The target is transcription elongation factor GreA from Candidatus Saccharibacteria.

Target sequence: MKKIVNLTKDGKAELEKELKALIAERPQVADRLAYARSFGDLKENQEYTDARAEQRQIETRILEIEEILKNAKVIETGSFEKVSVGAKIRIKMLGKEHEYTIVGEVEADPLNGRISDISPIGKAIMGKKVGDKYVLPNGNEGEILAIE

Starting binder sequence: MDLSLFSPRERRRILEQRLREVYRQRARAVRRLRALEDDESAEAAAERKELRYQIRAAEDEIRQLRRALAEIEAEMRQ

Structure prediction before any mutation:
Amino acid sequence: MKKIVNLTKDGKAELEKELKALIAERPQVADRLAYARSFGDLKENQEYTDARAEQRQIETRILEIEEILKNAKVIETGSFEKVSVGAKIRIKMLGKEHEYTIVGEVEADPLNGRISDISPIGKAIMGKKVGDKYVLPNGNEGEILAIE
Amino acid sequence: MDLSLFSPRERRRILEQRLREVYRQRARAVRRLRALEDDESAEAAAERKELRYQIRAAEDEIRQLRRALAEIEAEMRQ
């Protein structure tokens, strides 16, 4: 069942950026496949096998992003009194500050600061206000420093 | 990065991105190693030795990442 996906303006832009980068990788992966073919029996060629796996990963992710963007509805970001989907937050955890944007699961990309509302950390902070403390499943405590 | 903070799907994304990076690192090292195959200089011999170490390290990481990804995929089939 396909769902309409609500994306922030920034979330959509980041997915479009990722899509463009993945498409640009296609010729590079194709070159690695061609290079690997020059070196013997393909069934026993680890370099070819790895390049094929990389190609599959890239193509699968491209199709996934295209489907997300096809079904996307851009929502406006506004003022947030509490942590909610679309909010950009700054938190303090273990003496360090972290900056995250809360998003739906399909646009989550933790390495780029986008965490889902259904992740353990997302669940712990949803609905909190600036100055509120929260407890992670591992028992560590944190604090909401800012919501934008 | 504490992966316990993230959902299985998010953990899969993180590991897949790392795996692609390691594939690229290994491929680059293999291509460079082959380009040095016939170079008899001492400098090339030293570089080949370093490249072989890098390739072995990458192969180890690929195995670890694939194992971790398989575990996540099994978890997600629940």

Every structure and binding effect described here is predicted by computation, not measured.

## Candidate 1: R9W

Arg9, in the binder's first helix, forms a salt bridge with target Glu64 and rests against Glu105. Replacing it with tryptophan is predicted to improve binding, and this candidate becomes the current lead.

Trp9 contacts target Glu64, Ile68, Glu105 and Val106 and hydrogen-bonds to the Glu105 backbone. Its broad ring probably covers nonpolar surface that arginine leaves exposed, while binder Arg12 takes over the salt bridge.

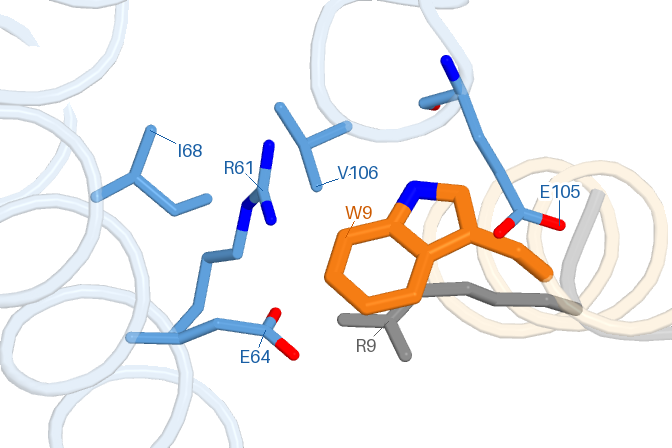
R9W near target Glu64, Ile68, Glu105 and Val106, with the old side chain gray, the new one orange and target residues blue. Each close-up shows one of several predicted models, with close polar atoms joined by dashes; only those that persist from model to model count as bonds in the text.

## Candidate 2: L5G, W9R, R13A

Binder Leu5 lies against target Ile121 and Leu136, Trp9 covers the target's Ile68 patch, and Arg13 pairs with target Glu18. Predicted affinity falls sharply with these three mutations, and the lead stands.

No reliable bound structure emerges. Removing two hydrophobic anchors and a salt bridge may explain the loss, but their shares cannot be separated.

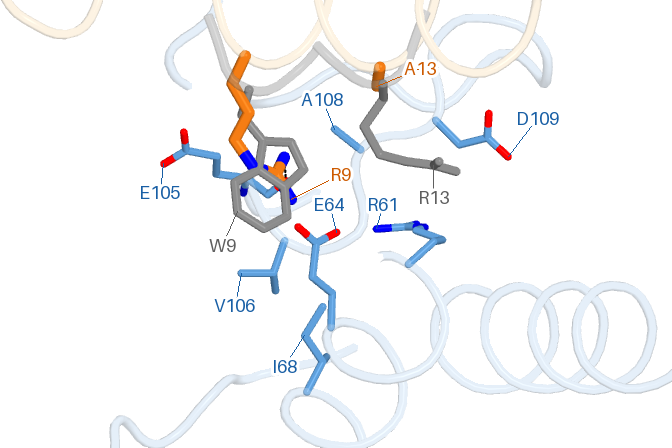
W9R and R13A beside target Arg61, Glu64, Ile68, Glu105 and Asp109.

## Candidate 3: S7T, R26K

Ser7, in the binder's opening loop, hydrogen-bonds to target Glu105. Arg26, in the first helix, touches target Gln46 and pairs with Asp50. Together the mutations bring a predicted gain, and both are carried forward.

Thr7 keeps the hydrogen bond and adds contact with target Ile118 and Ser119, while Lys26 keeps the salt bridge. Threonine's extra methyl group may improve the fit, though neither mutation is tested alone.

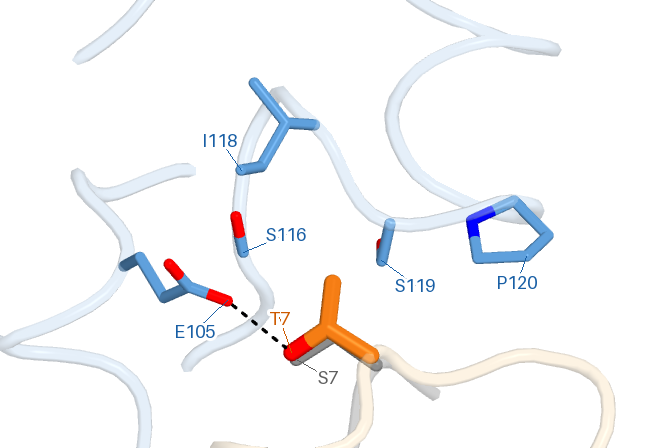
S7T among target Glu105, Ile118 and Ser119.

## Candidate 4: V30L, R31E, R66K

Binder Arg31 pairs with target Asp31 and leans on Tyr35, whereas binder Val30 and Arg66 only graze the target. The combination is predicted to impair binding and is dropped.

Leu30 reaches target Glu47, but Glu31 and Lys66 hold no steady contact. The charge reversal is a plausible cause, since it places an acid near target Asp31.

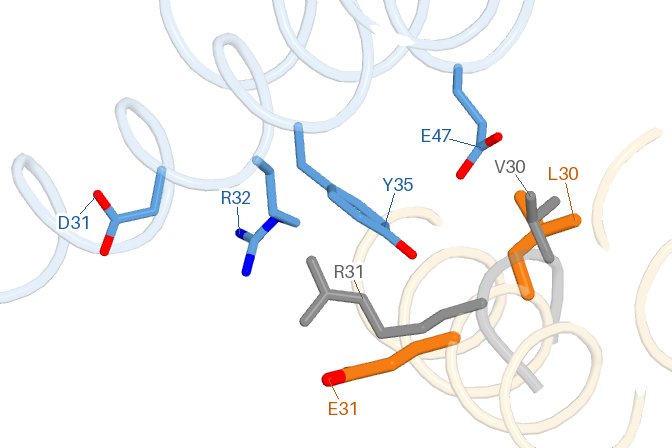
V30L and R31E with target Asp31, Arg32, Tyr35 and Glu47.

## Candidate 5: D2E, F6Y, E16K

In the binder's loop, Asp2 hydrogen-bonds to target Asn138 and Phe6 sits against target Pro110 and Ile121. Binder Glu16 contacts target Gln57. The result is a predicted loss, so the lead is unchanged.

Glu2 and Lys16 keep their partners, but Tyr6 loses target Ile121, and binder Leu5 loses its backbone hydrogen bond to that residue. The added hydroxyl may suit this nonpolar site poorly and shift the loop.

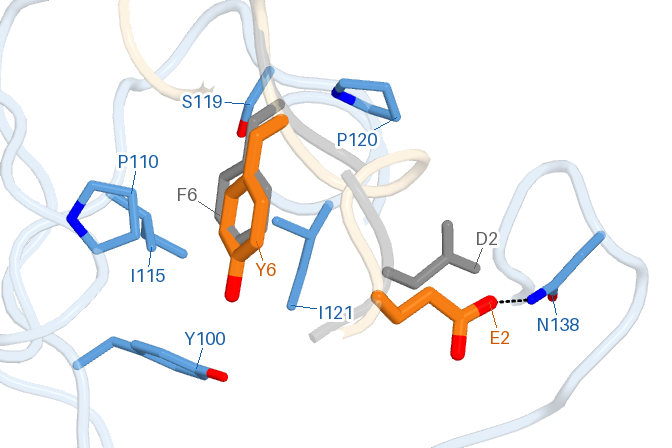
F6Y and D2E near target Pro110, Ile121 and Asn138.

## Candidate 6: W9R, Q17R, I62F

Binder Trp9 covers target Ile68 and Val106, and Gln17 hydrogen-bonds to target Asp109 while touching Leu111. Ile62, in the binder's second helix, brushes target Asp50. This set is predicted to be highly damaging and is discarded.

Arg9 retains only target Glu105, Arg17 forms a salt bridge with target Asp109, and Phe62 remains peripheral. Given candidate 1, losing the tryptophan probably contributes.

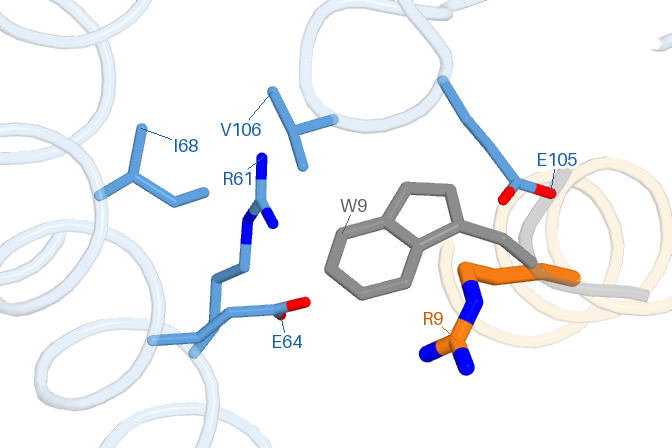
W9R facing target Glu64, Ile68, Glu105 and Val106.

## Candidate 7: T7W, Q17L, R24K

Binder Thr7 and Gln17 hydrogen-bond to target Glu105 and Asp109 respectively, and binder Arg24 pairs with target Glu25. A large predicted loss follows, leaving the lead in place.

The binder cannot be placed with confidence, so any explanation is tentative. Tryptophan may be too bulky for the threonine site, and leucine cannot supply glutamine's side-chain hydrogen bond.

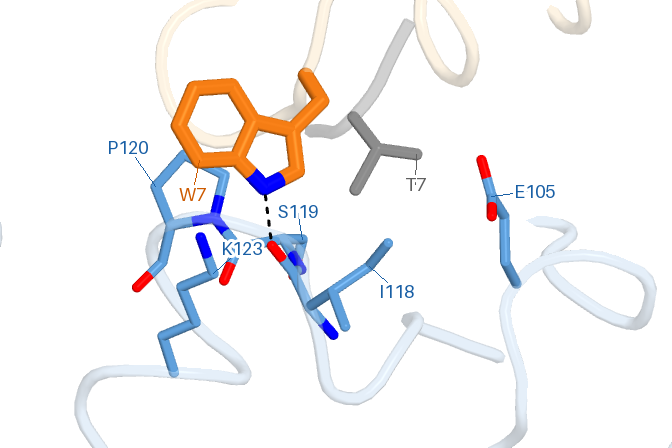
T7W beside target Glu105, Ile118, Ser119 and Pro120.

## Candidate 8: E16D, R34H

Binder Glu16 rests on target Gln57, and Arg34, far along the first helix, lies across target Tyr35 and Phe39. Predicted affinity is about the same, and the current lead is kept.

Asp16 hydrogen-bonds to target Gln57, while His34 hydrogen-bonds to target Tyr35 and still touches Phe39. New polar contacts may offset the reduced packing.

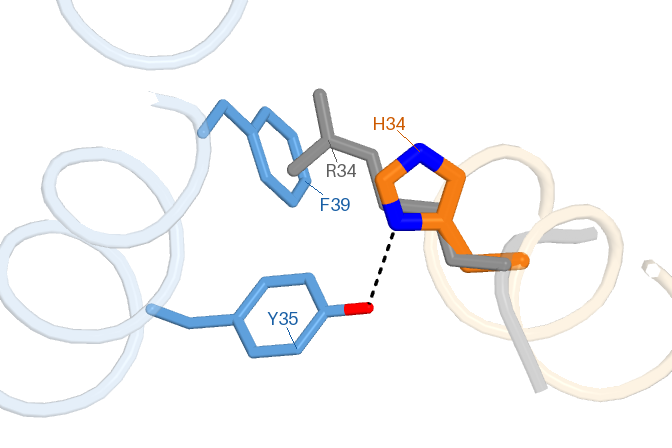
R34H next to target Tyr35 and Phe39.

## Candidate 9: R34H

Here only binder Arg34, the neighbor of target Tyr35 and Phe39, changes. Histidine is predicted to be tolerated, without a gain that would replace the lead.

It again trades packing against target Tyr35 for a hydrogen bond. Both side chains have flat groups, which may serve similarly beside aromatic rings.

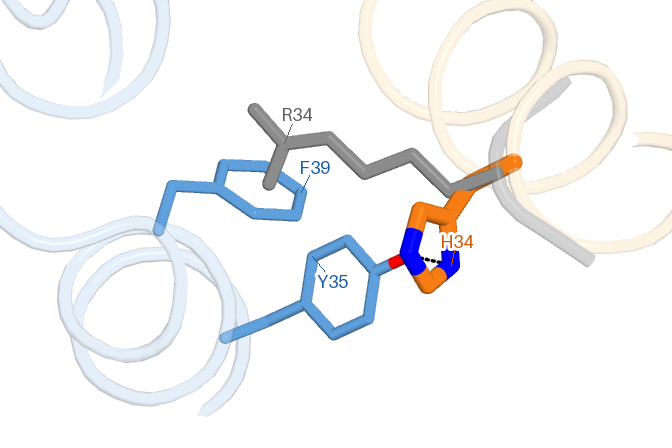
R34H as a single mutation, with target Tyr35 and Phe39.

## Candidate 10: E16D

Binder Glu16 touches target Gln57 and bonds to it through the backbone. Shortening it to aspartate leaves predicted binding essentially level, and the lead stays.

Asp16 keeps the backbone bond and exchanges packing for another hydrogen bond. Each half of candidate 8 thus appears neutral by itself.

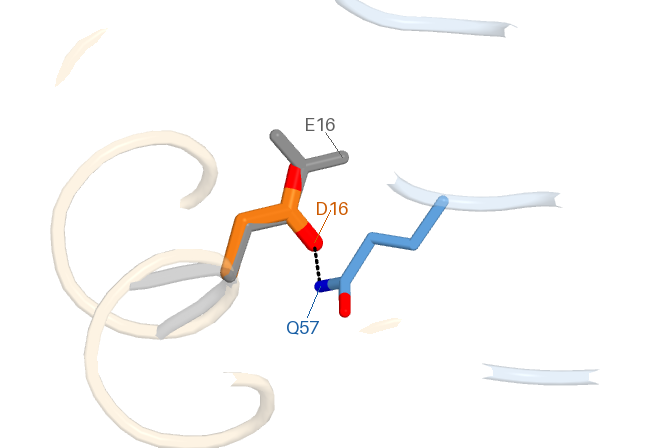
E16D alongside target Gln57.

## Candidate 11: Q17R, A42G

Binder Gln17 contacts target Asp109 and Leu111, while Ala42, in the second helix, has no steady partner. The pair makes little difference to predicted affinity and is not kept.

Arg17 gains a salt bridge to target Asp109 but gives up Leu111, perhaps an even trade. This suggests that Q17R is not the main problem in candidate 6.

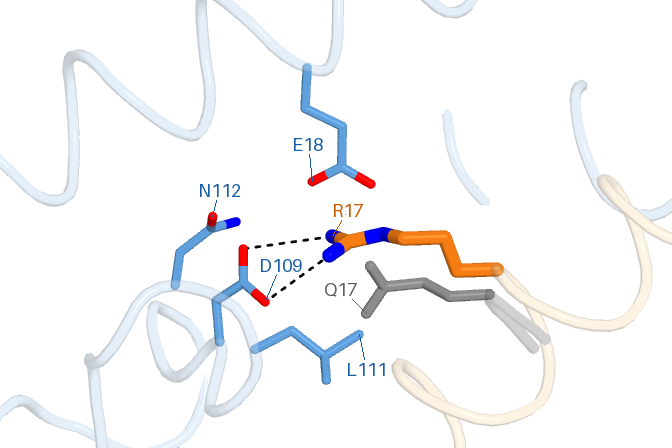
Q17R near target Glu18, Asp109, Leu111 and Asn112.

## Candidate 12: M1Q, L5F, K26R

Binder Met1 touches target Leu111, Leu5 fits against target Ile121 and Leu136, and Lys26 pairs with target Asp50. These mutations are predicted to impair binding severely, and none is retained.

Gln1 hydrogen-bonds to target Tyr100 instead, Phe5 and Arg26 both add neighbors, and binder Asp2 loses its bond to target Asn138. The loop may be disturbed, but the contacts do not readily explain so large a loss.

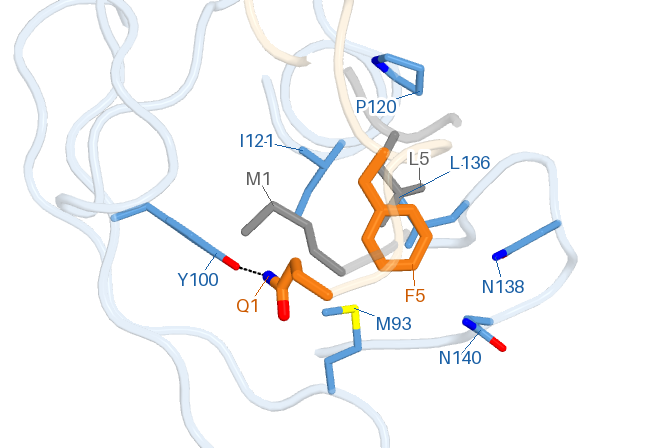
L5F and M1Q among target Met93, Tyr100, Ile121, Leu136 and Asn138.

## Candidate 13: Y23M

Tyr23, midway along the binder's first helix, lies on target Asp50, Ala53 and Glu54. With methionine there, predicted affinity falls steeply, so tyrosine stays.

Met23 reaches only target Glu54, and binder Ala27 loses contact with target Arg32. This single mutation isolates the position's importance: a rigid ring probably covers the target helix better than a thin, flexible chain.

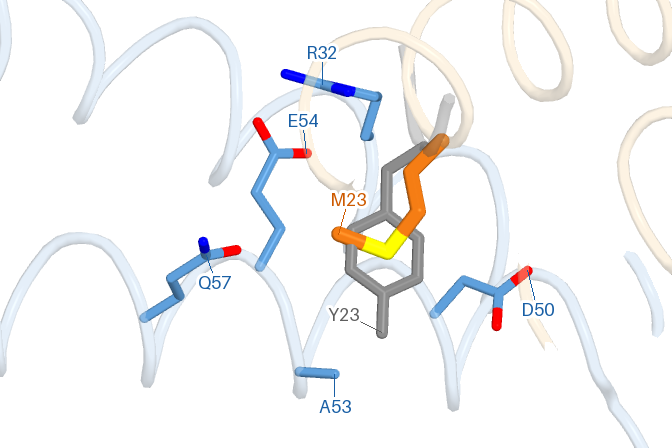
Y23M against target Arg32, Asp50, Ala53 and Glu54.

## Candidate 14: W9R, I14T, R31V

Binder Trp9 covers the target's Ile68 patch, Ile14 meets target Pro110 and Leu111, and Arg31 pairs with target Asp31. The trio is predicted to be damaging and is set aside.

Arg9 regains the salt bridge to target Glu64 but misses Ile68 and Val106. Thr14 loses target Pro110, and Val31 cannot form a salt bridge. Any of these could contribute.

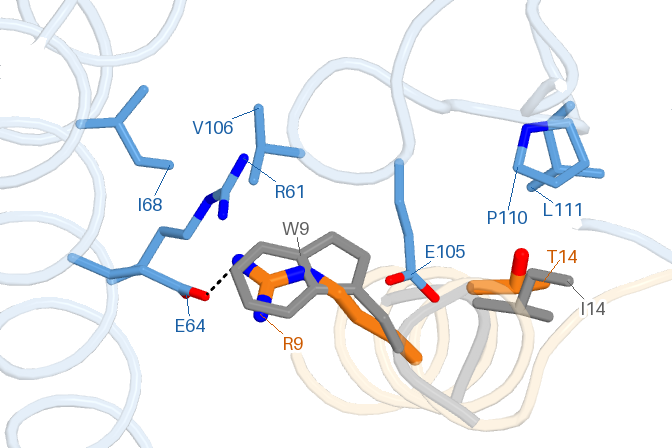
W9R and I14T with target Glu64, Ile68, Val106, Pro110 and Leu111.

## Candidate 15: S4T, R52Q, E59A

Binder Ser4 lightly touches target Pro120 and Asn138. Arg52 and Glu59, in the binder's second helix, make no lasting target contact. The combination is predicted to be advantageous and becomes the current lead.

Thr4 only brushes target Pro120, and Gln52 and Ala59 remain without partners. The contacts do not explain the gain, and no one mutation can take the credit.

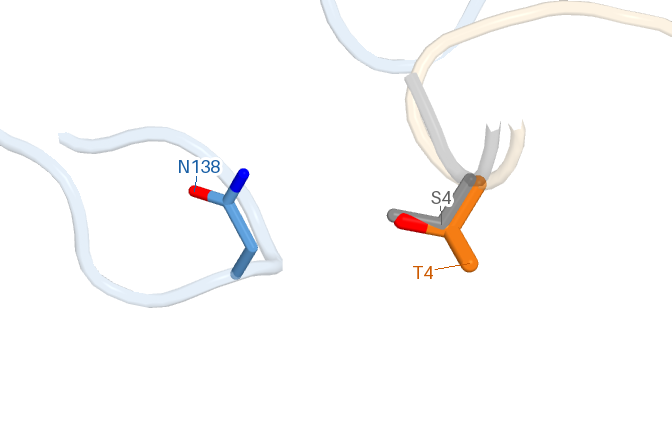
S4T near target Asn138.

## Candidate 16: F6P

Binder Phe6 nestles against target Pro110 and Ile121. Proline here produces a large predicted loss and is not adopted.

Pro6 scarcely reaches target Pro110. Binder Asp2 also loses target Asn138, and binder Leu5 loses both its packing and its backbone bond with target Ile121. Removing the aromatic ring while constraining the backbone probably unseats the loop.

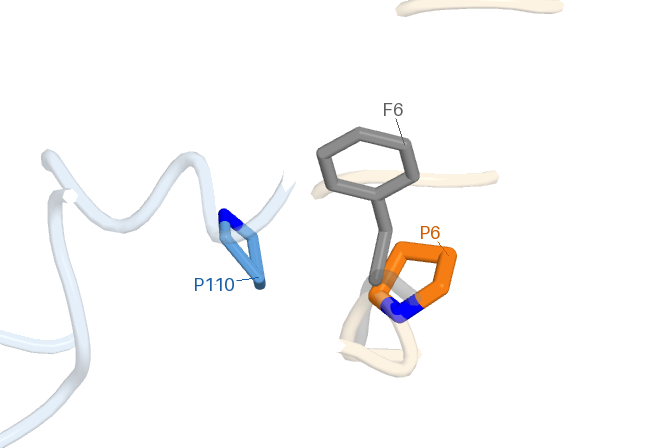
F6P beside target Pro110, with the old binder laid onto the new pose.

## Candidate 17: Y23R, R31E

In the current lead, Tyr23 rests on target Asp50 and Glu54, and Arg31 engages target Asp31 and Tyr35. Predicted affinity falls when both change, and the lead holds.

Arg23 only skims the target despite the nearby acids, suggesting that opposite charge does not replace ring packing. Glu31 still touches target Tyr35 but lacks the salt bridge.

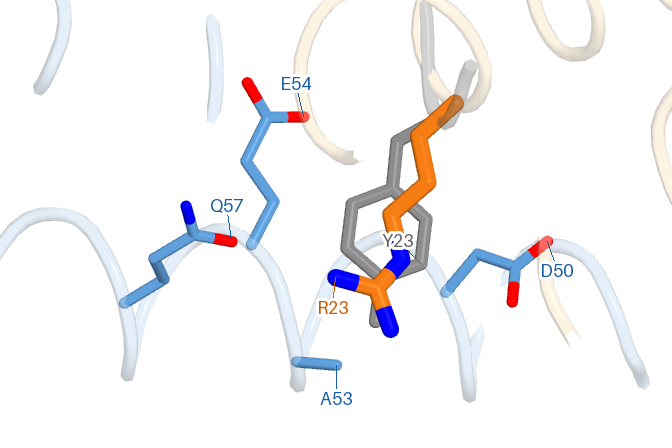
Y23R facing target Asp50, Ala53, Glu54 and Gln57.

## Candidate 18: Y23G, R31E

Binder Tyr23 now loses the side chain that covers target Asp50 and Glu54, and Arg31, the partner of target Asp31, again becomes glutamate. This is predicted to impair binding, and neither mutation is kept.

Gly23 makes no steady contact, and Glu31 keeps only target Tyr35. Lost packing and charge pairing are the likely causes, though the contacts leave unclear why both double mutants suffer less than Y23M does against the earlier lead.

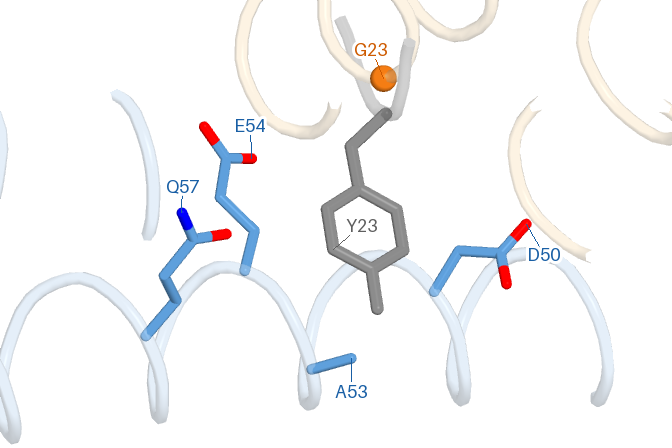
Y23G opposite target Asp50, Ala53, Glu54 and Gln57.

## What the predictions favor

The best design is candidate 15, which carries S4T, S7T, R9W, R26K, R52Q and E59A. It is predicted to bind far better than the starting design, and its interface is modelled with confidence.

Final binder sequence: MDLTLFTPWERRRILEQRLREVYRQKARAVRRLRALEDDESAEAAAERKELQYQIRAAADEIRQLRRALAEIEAEMRQ

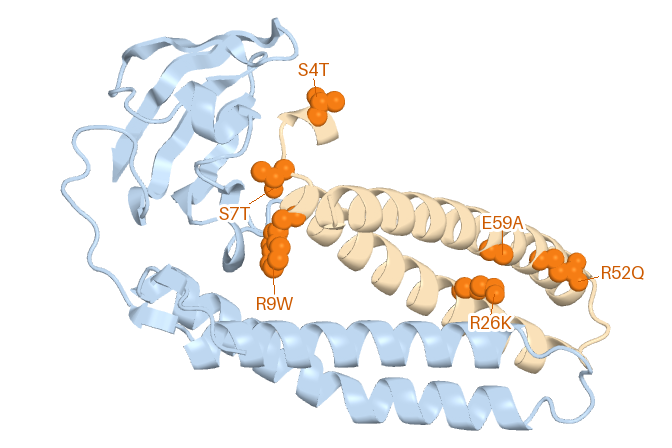
The final complex, with the target pale blue, the binder pale orange and side chains that differ from the start as orange spheres.

The predictions favor a binder that holds GreA through its opening loop and first helix. Single mutations support three aromatic anchors: Phe6 on target Pro110 and Ile121, Trp9 on target Ile68 and Val106, and Tyr23 on target Asp50 and Glu54. Combined mutations give less direct support for aliphatic side chains at binder positions 5 and 14 and a small hydrogen-bonding threonine at 7.

Around these anchors, the favored design meets the target's acids with positive side chains: binder Arg13 with target Glu18 and Asp109, Arg24 with target Glu25, Lys26 with target Glu47 and Asp50, and Arg31 with target Asp31. Binder positions 16, 17 and 34 appear to tolerate alternatives that make a polar contact.

The predictions argue against removing the aromatic anchors, putting proline at position 6 and, less certainly, placing an acid at 31 or bulkier residues at 5 and 7.